Interviewer: What surface does the binder cover on this translation initiation factor from Chloroflexota?

The target sequence is: MPLPAPANPPSNGSGASVRVQRERKGRRGKTVSVITGVPGPEARRQDLLKQLKQKLGTGGALEGDNIVIQGDHRDRAVDLLNQMGYRAKAAGG

The starting nanobody is: QVQLQESGGGLVQPGGSLRLSCAASGRNISTDNVSWFRQAPGKEREFVAVAAPNPADSFYADSVQGRFTVSRDDAKNTVYLQMNSLKPEDTAVYYCAIYIKTPDSDGVFYWGQGTQVTVSS

A model of the two together, with the target as the first chain:
């Protein structure tokens, strides 16, 4: 007799919420998309940065524990992150 | 509501191939992104691939790029993961999952029960 399926299989990380917001402060005239709350080691954030740059066709970098993507890609980044198994939400306006 | 069932796992030698199926019931998934994940013993679940309705939007984790391919059979309400050039490090339980957005912007994942893939000589 097979066991019942779990209601929610394992999630990425500790279940922390990943946030993506637009930012122009300190970037005069340029919008970037800032991704915060990605759990795990820096290597995970580097790998995620690489994938986001490829899928969004733009540049980016790590700034501290945050991933910064050039341009206004907030909503697309949220979708990609969720498809990759993160709990991601748009933040800000 | 939506139920997902993976199948097609098994024991295979290094360099071999398997095709996994993700059959859905309770929802027509022809317009949904369906994700594949895997979890090896003692490790966190990791992303493998997305089977998008438009094949050009499908994408893969770096570790499987060029070896794994997703496809869909919308008539059977099923998504496939073709795994070629399998390696011992591909050994894991493979899950399909669908991310369904709600009106309040928080979505919900629906998961299958998993299918075991073991790559061993």
């Amino acid at each position: 007799m097979p066991l019942p399926a779990p209601a929610n299989p394992p999630s990425n990380g500790s279940g922390a919420s990943v946030r993506v917001q637009r930012e122009r402060k300190g970037r005069r005239g340029k919008t970037v998309s800032v991704i915060t709350g990605v759990p795990g080691p820096e290597a995970r954030r580097q790998d995620l940065l690489k994938q986001l740059k490829q899928k969004l066709g733009t540049g980016g970098a790590l700034e501290g524990d945050n991933i910064v993507i050039q341009g206004d890609h907030r909503d697309r980044a949220v979708d990609l992150l969720n498809q990759m198994g993160y709990r991601a939400k748009a933040a800000g306006g | 509501q939506v139920q997902l069932q993976e199948s097609g796992g098994g024991l295979v030698q290094p360099g071999g191939s398997l095709r996994l199926s993700c059959a859905a019931s309770g929802r027509n998934i022809s317009t949904d992104n369906v994700s594949w994940f895997r979890q090896a013993p003692g490790k966190e679940r990791e992303f493998v691939a997305v089977a998008a309705p438009n094949p050009a939007d499908s994408f893969y984790a770096d570790s499987v790029q060029g070896r794994f391919t997703v496809s869909r059979d919308d008539a059977k309400n099923t998504v496939y993961l073709q795994m070629n050039s399998l390696k011992p490090e591909d050994t894991a339980v493979y899950y399909c999952a669908i991310y369904i957005k709600t009106p309040d912007s928080d979505g919900v994942f629906y998961w299958g029960q998993g299918t075991q893939v073991t790559v061993s000589s």

Designer: It covers the end of a target helix around Asn82, Gln83 and Met84, reaching a nearby strand, another helix and the proline-rich N-terminal stretch. Numbering runs sequentially along each chain, without an antibody scheme. All structures and outcomes here are computed, not measured.

Interviewer: What happens with Ser35→Thr and Phe59→Tyr in the binder?

Designer: Ser35, in CDR1, hydrogen-bonds to the backbone of target Gln83, while Phe59, in CDR2, rests against target Lys55, Leu80 and Met84. Predicted affinity falls, and no reliable pose emerges. An added methyl could crowd the hydrogen bond, or a hydroxyl could suit that greasy patch poorly. The starting design stays.

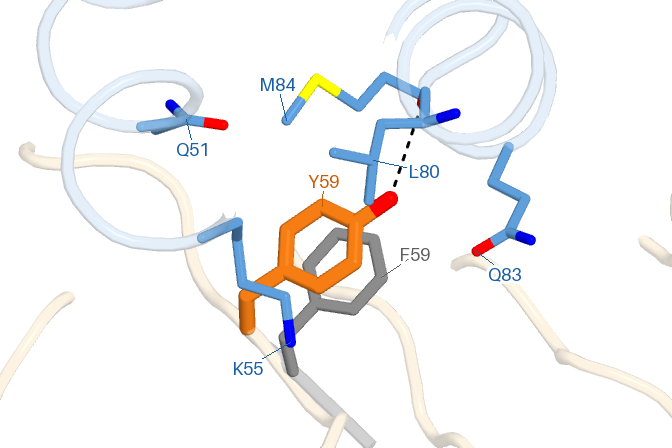
Phe59→Tyr near target Lys55, Leu80 and Met84, with the old side chain gray, the new one orange and target residues blue. The close-ups each come from a single predicted structure, whose polar contacts are dashed; the text follows the consensus of the predictions, so the two can differ.

Interviewer: What about Phe109→His?

Designer: This CDR3 ring lies against target Asn82 and Gly85. Predicted affinity rises, making this the running best. Histidine keeps both contacts and hydrogen-bonds to the Asn82 backbone, which probably explains the gain, although binder Lys101 loses its salt bridge to target Asp79.

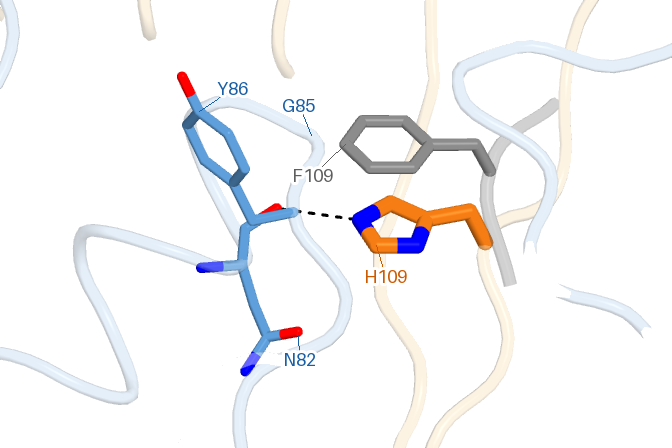
Phe109→His beside target Asn82, Gly85 and Tyr86.

Interviewer: And Ser35→Leu alone?

Designer: It replaces the hydroxyl bonded to target Gln83. Predicted affinity is far lower, with no trustworthy pose. Leucine cannot make that bond and is probably too bulky, so serine stays.

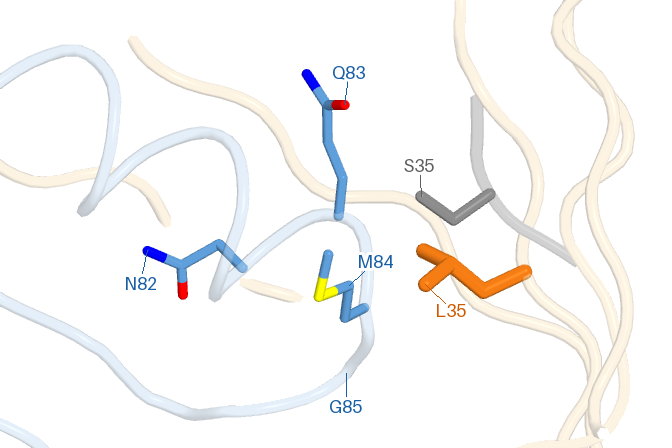
Ser35→Leu beside target Gln83 and Met84.

Interviewer: How do Asp57→Gln and Tyr99→Arg fare?

Designer: The backbone of Asp57, in CDR2, hydrogen-bonds to target Lys55, and Tyr99, in CDR3, leans on target Asn82. Predicted affinity falls sharply, and the binder's placement becomes uncertain. Trading an aromatic ring for a flexible cation may hurt, but the mutations cannot be separated.

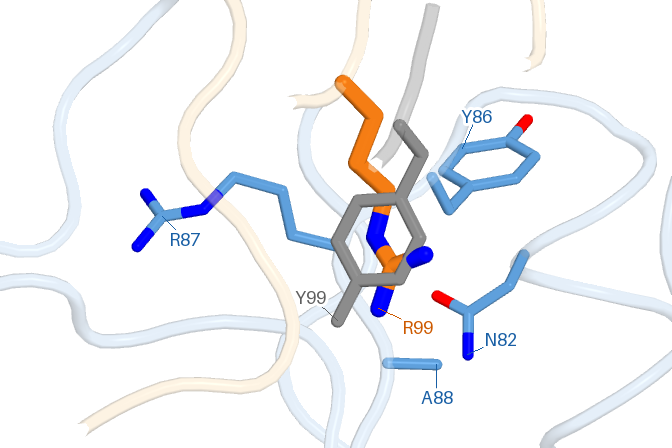
Tyr99→Arg near target Asn82 and Arg87.

Interviewer: What of Tyr99→Phe, Thr102→Gly and Ser105→Arg, all in CDR3?

Designer: Tyr99 touches target Asn82, while the other two have no lasting contact. Predicted affinity is higher, and all three enter the running best.

The pose shifts. Phe99 still meets Asn82, and Gly102 stays free. Arg105 lies against target Ala90 and hydrogen-bonds to the backbone of Ala90 and Gly92, which may outweigh the like charge of nearby target Arg74. Binder Lys101 regains its salt bridge, while binder Asp106 leaves target Lys89. No single mutation can take the credit.

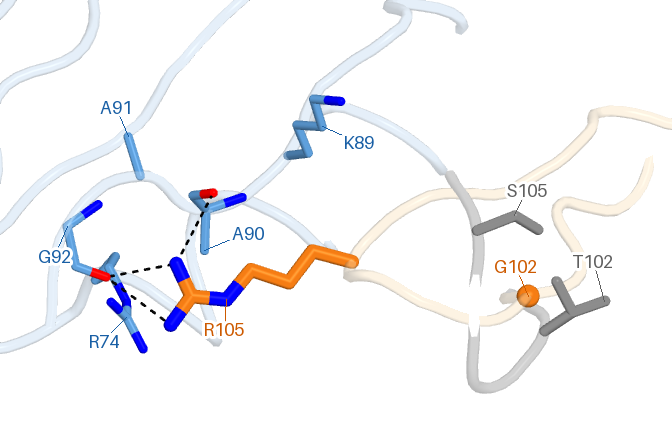
Ser105→Arg and Thr102→Gly with target Arg74, Ala90 and Gly92, the old binder laid onto the new pose.

Interviewer: Suppose Ser35→Asn comes with Arg105→Ser?

Designer: Ser35 bonds to target Gln83, and Arg105 holds the target's C-terminal tail. Predicted affinity drops steeply, leaving no dependable pose. Disturbing backbone hydrogen bonds at two sites is a plausible cause.

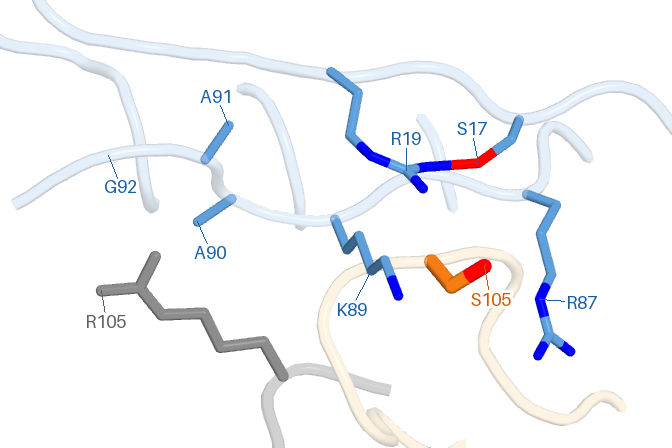
Arg105→Ser near target Lys89, Ala90 and Gly92, the variant laid onto the earlier pose.

Interviewer: And Asp57→Tyr with His109→Ile?

Designer: Asp57 now only grazes target Lys55, whereas His109 touches target Asn82 and bonds to its backbone. The variant has far lower predicted affinity and no convincing pose. Isoleucine's side chain cannot hydrogen-bond, though the tyrosine may contribute too.

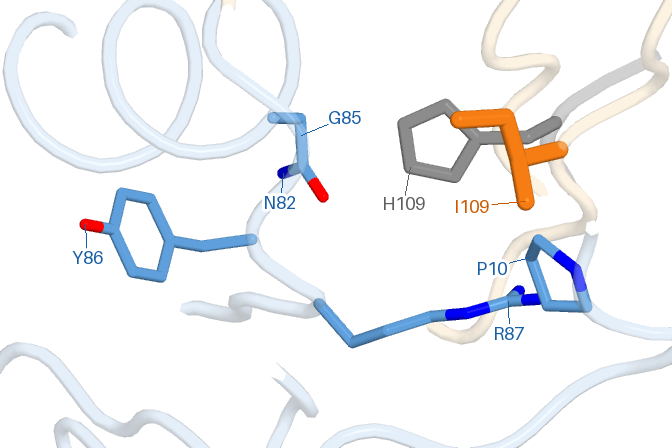
His109→Ile near target Asn82 and Gly85.

Interviewer: What do Ser58→Asn, Phe99→Tyr and Arg105→Ser do?

Designer: Ser58, in CDR2, brushes target Lys55, Phe99 meets target Asn82, and Arg105 grips the tail. Predicted affinity is lower. Asn58 and Tyr99 keep the old contacts, but Ser105 touches target Lys89 instead of bonding to the tail, the likeliest source of the loss.

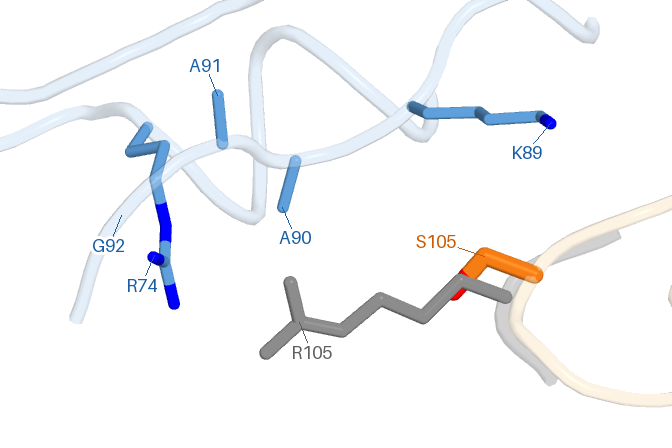
Arg105→Ser near target Arg74, Lys89 and Ala90.

Interviewer: How about Asp57→Trp and Asp106→Glu?

Designer: Asp57 hardly reaches target Lys55, and Asp106 forms a salt bridge with target Arg87. Predicted affinity falls. Trp57 settles against target Arg76, and the longer Glu106 pairs with target Lys89 instead. Arg87 may be the better partner, but either mutation could be responsible.

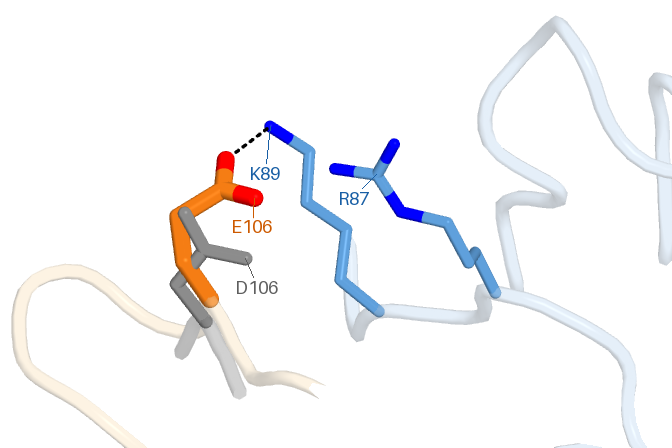
Asp106→Glu with target Arg87 and Lys89.

Interviewer: What follows from Phe99→Tyr with Lys101→Leu?

Designer: Phe99 contacts target Asn82, and Lys101 pairs with target Asp79. This gives lower predicted affinity. Tyr99 keeps its contact, but Leu101 finds no stable partner. Binder Asp106 gains a bridge to target Lys89, while binder Arg105 loses its packing on target Ala90 and its bond to Gly92, so a loosened tail may contribute.

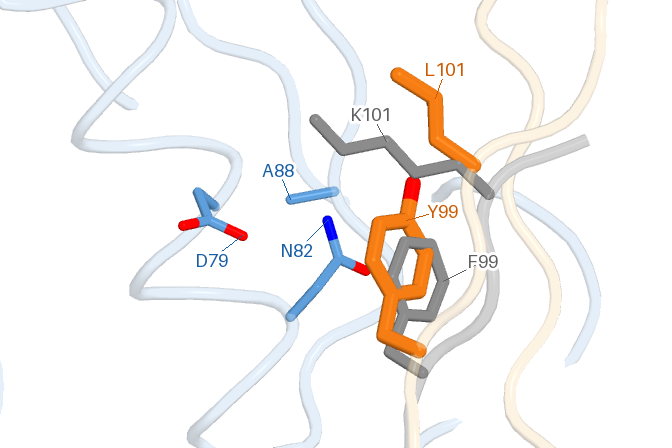
Phe99→Tyr and Lys101→Leu near target Asp79 and Asn82.

Interviewer: And Ser35→His with Asp57→Trp?

Designer: Ser35 has its bond to target Gln83, and Asp57 skims target Lys55. Predicted affinity is much lower, and the pose is unresolved. Since Trp57 allows a pose in another variant, suspicion falls on the bulky His35.

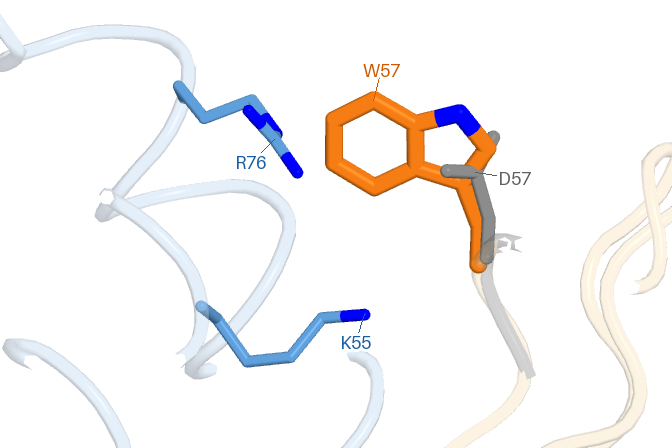
Asp57→Trp near target Lys55 and Arg76, the variant laid onto the earlier pose.

Interviewer: What about Ser35→Thr, Ser58→His and Phe99→Tyr?

Designer: The old residues respectively bond to target Gln83, graze Lys55 and touch Asn82. Predicted affinity falls a long way. Thr35 keeps the hydrogen bond and presses against Gln83, His58 has no steady partner, and Tyr99 stays on Asn82.

Binder Val50 loses Gln83, binder Arg105 loses part of its hold on the tail, and binder Asp106 gains a bridge to target Lys89. Threonine's methyl may nudge the interface out of position, though it is not tested alone.

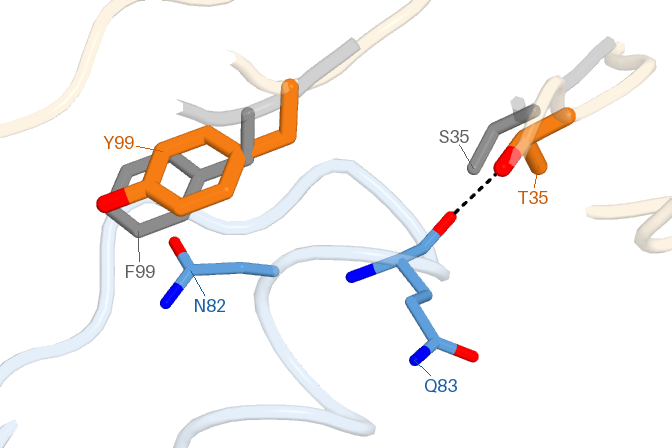
Phe99→Tyr and Ser35→Thr beside target Asn82 and Gln83.

Interviewer: How does Lys101→Leu do with Arg105→Thr?

Designer: Lys101 bridges to target Asp79, and Arg105 bonds to target Ala90 and Gly92. Predicted affinity is far lower, without a credible pose. Removing both long, charged side chains probably leaves CDR3 poorly anchored.

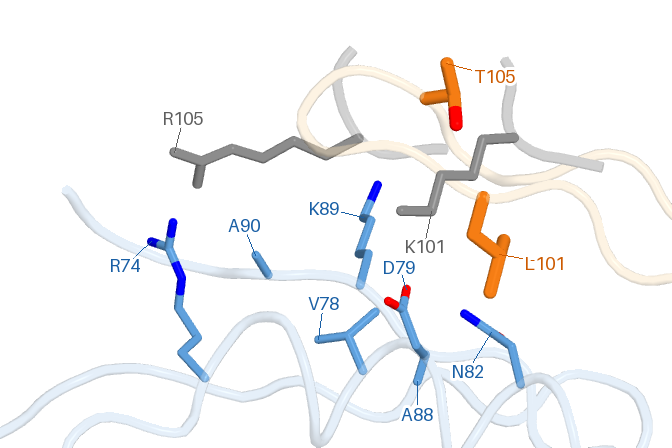
Arg105→Thr and Lys101→Leu near target Asp79 and Ala90, the variant laid onto the earlier pose.

Interviewer: And Arg105→Leu by itself?

Designer: Arg105 bonds to the target's tail but sits near positively charged target Arg74. Predicted affinity falls heavily. Leucine still touches target Ala90, and binder Asp106 gains a bridge to target Lys89, but the hydrogen bonds to the tail vanish. They appear to be worth more than relief from the repulsion, so arginine stays.

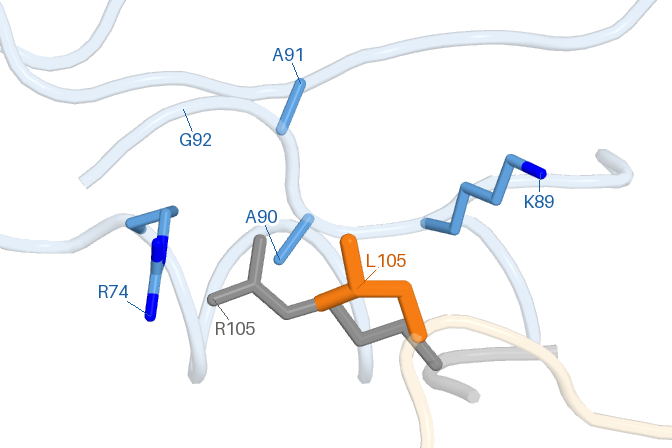
Arg105→Leu near target Arg74, Ala90 and Gly92.

Interviewer: What happens with Val108→Trp and Tyr110→Gln?

Designer: In CDR3, Val108 only brushes target Arg87, and Tyr110 has no regular contact. Predicted affinity rises, and both join the running best. Trp108 lies against Arg87, plausibly because a broad aromatic face suits arginine, while Gln110 remains unengaged. Binder Asp106 now touches target Lys89, and binder Lys101 again loses its salt bridge.

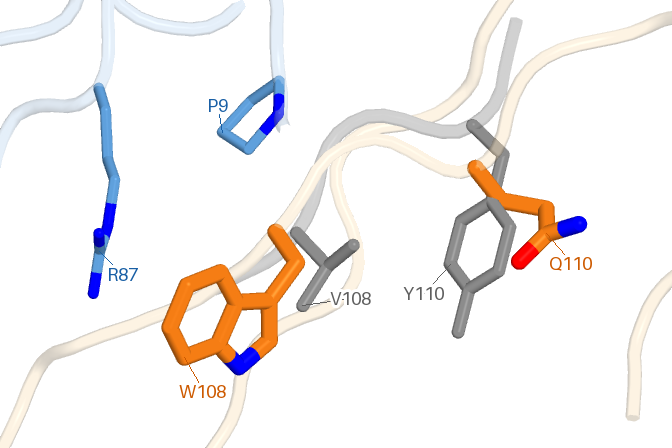
Val108→Trp and Tyr110→Gln with target Pro9 and Arg87.

Interviewer: What about Gly107→Lys?

Designer: The backbone of Gly107 hydrogen-bonds to target Arg87. With lysine, predicted affinity is much lower. The pose shifts, Lys107 finds no lasting partner, and binder Arg105 comes away from target Ala90. The loop probably needs glycine's small size or backbone freedom here.

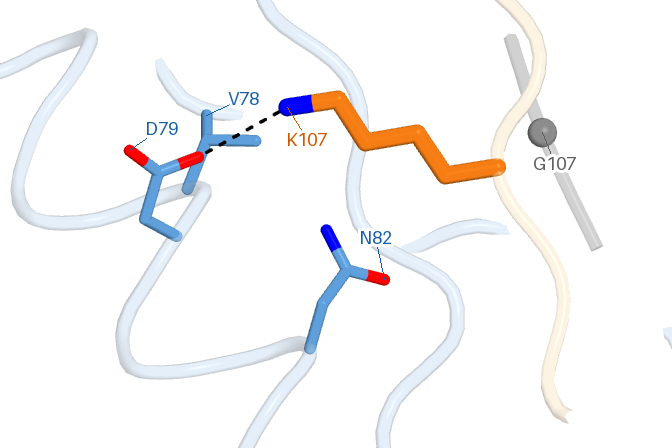
Gly107→Lys with target Val78, Asp79 and Asn82.

Interviewer: And Asn33→Arg, Phe59→Val and His109→Tyr together?

Designer: Asn33, in CDR1, touches target Gln83. Phe59 covers target Lys55, Leu80 and Met84, and His109 bonds to target Asn82 and touches Gly85. Predicted affinity falls sharply, and no clear pose remains. Valine may cover too little, or the larger residues may crowd the helix end, but the cause is unresolved.

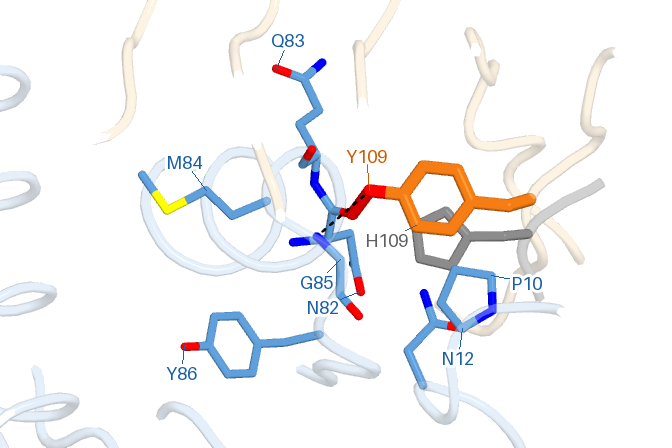
His109→Tyr near target Asn82, Gly85 and Tyr86.

Interviewer: What do Phe99→Tyr and Trp108→Val give?

Designer: Phe99 rests on target Asn82, and Trp108 on target Arg87. Predicted affinity is lower. Tyr99 holds its contact, but Val108 no longer engages the target. Binder Asp106 loses its packing on target Lys89, while binder Asp57 regains its backbone bond to target Lys55. This supports a role for tryptophan, although the added hydroxyl could matter too.

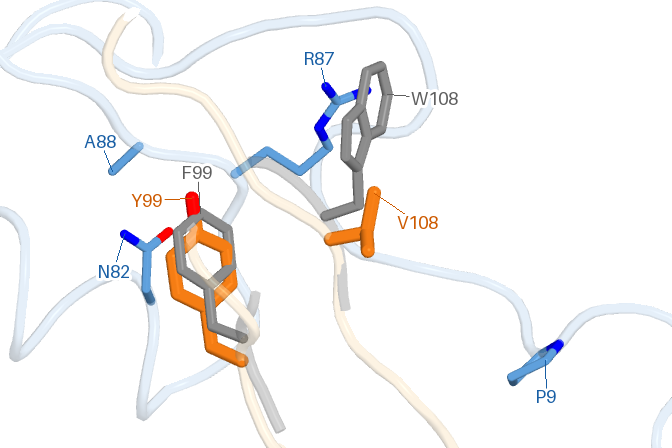
Phe99→Tyr and Trp108→Val near target Asn82 and Arg87.

Interviewer: How about Arg105→Trp with Asp106→Trp?

Designer: Arg105 bonds to the target's tail, while Asp106 pairs with target Arg87 and touches Lys89. The result is far lower predicted affinity. In a shifted pose, Trp105 merely grazes Lys89 and Trp106 leans on it. Bulk apparently cannot replace the hydrogen bonds and salt bridge.

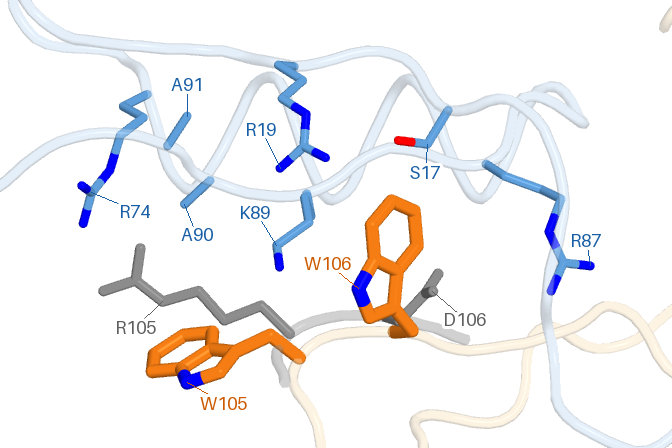
Arg105→Trp and Asp106→Trp near target Arg87, Lys89 and Ala90.

Interviewer: Which design comes out best overall?

Designer: The one carrying Tyr99→Phe, Thr102→Gly, Ser105→Arg, Val108→Trp, Phe109→His and Tyr110→Gln, all in CDR3. Its predicted affinity is far higher than the starting design's, and its interface is modelled with confidence.

Its sequence is: QVQLQESGGGLVQPGGSLRLSCAASGRNISTDNVSWFRQAPGKEREFVAVAAPNPADSFYADSVQGRFTVSRDDAKNTVYLQMNSLKPEDTAVYYCAIFIKGPDRDGWHQWGQGTQVTVSS

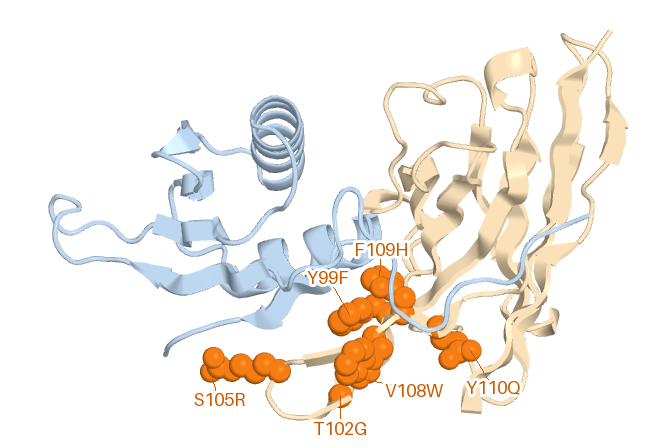
The final complex, with the target pale blue, the binder pale orange and side chains that differ from the start as orange spheres.

Interviewer: So what does this target want from a binder?

Designer: The predictions favor hydrogen bonds to its exposed backbone: from small Ser35 to target Gln83, His109 to target Asn82, and long Arg105 to target Ala90 and Gly92. Around target Arg87, they favor acidic Asp106, unobstructive Gly107 and aromatic Trp108.

Binder Phe37, Phe47 and Phe59 cover target Met84, framework Glu44 pairs with target Arg44, and framework Arg45, Tyr95 and Trp111 meet the target's N-terminal stretch, though none is tested alone. Binder Phe99 seems preferable to tyrosine against target Asn82, but that swap is never isolated, and the Lys101 salt bridge appears dispensable.

The predictions argue against enlarging binder Ser35 or Gly107, and against giving up the backbone hydrogen bonds of Arg105 or His109 for hydrophobic contact.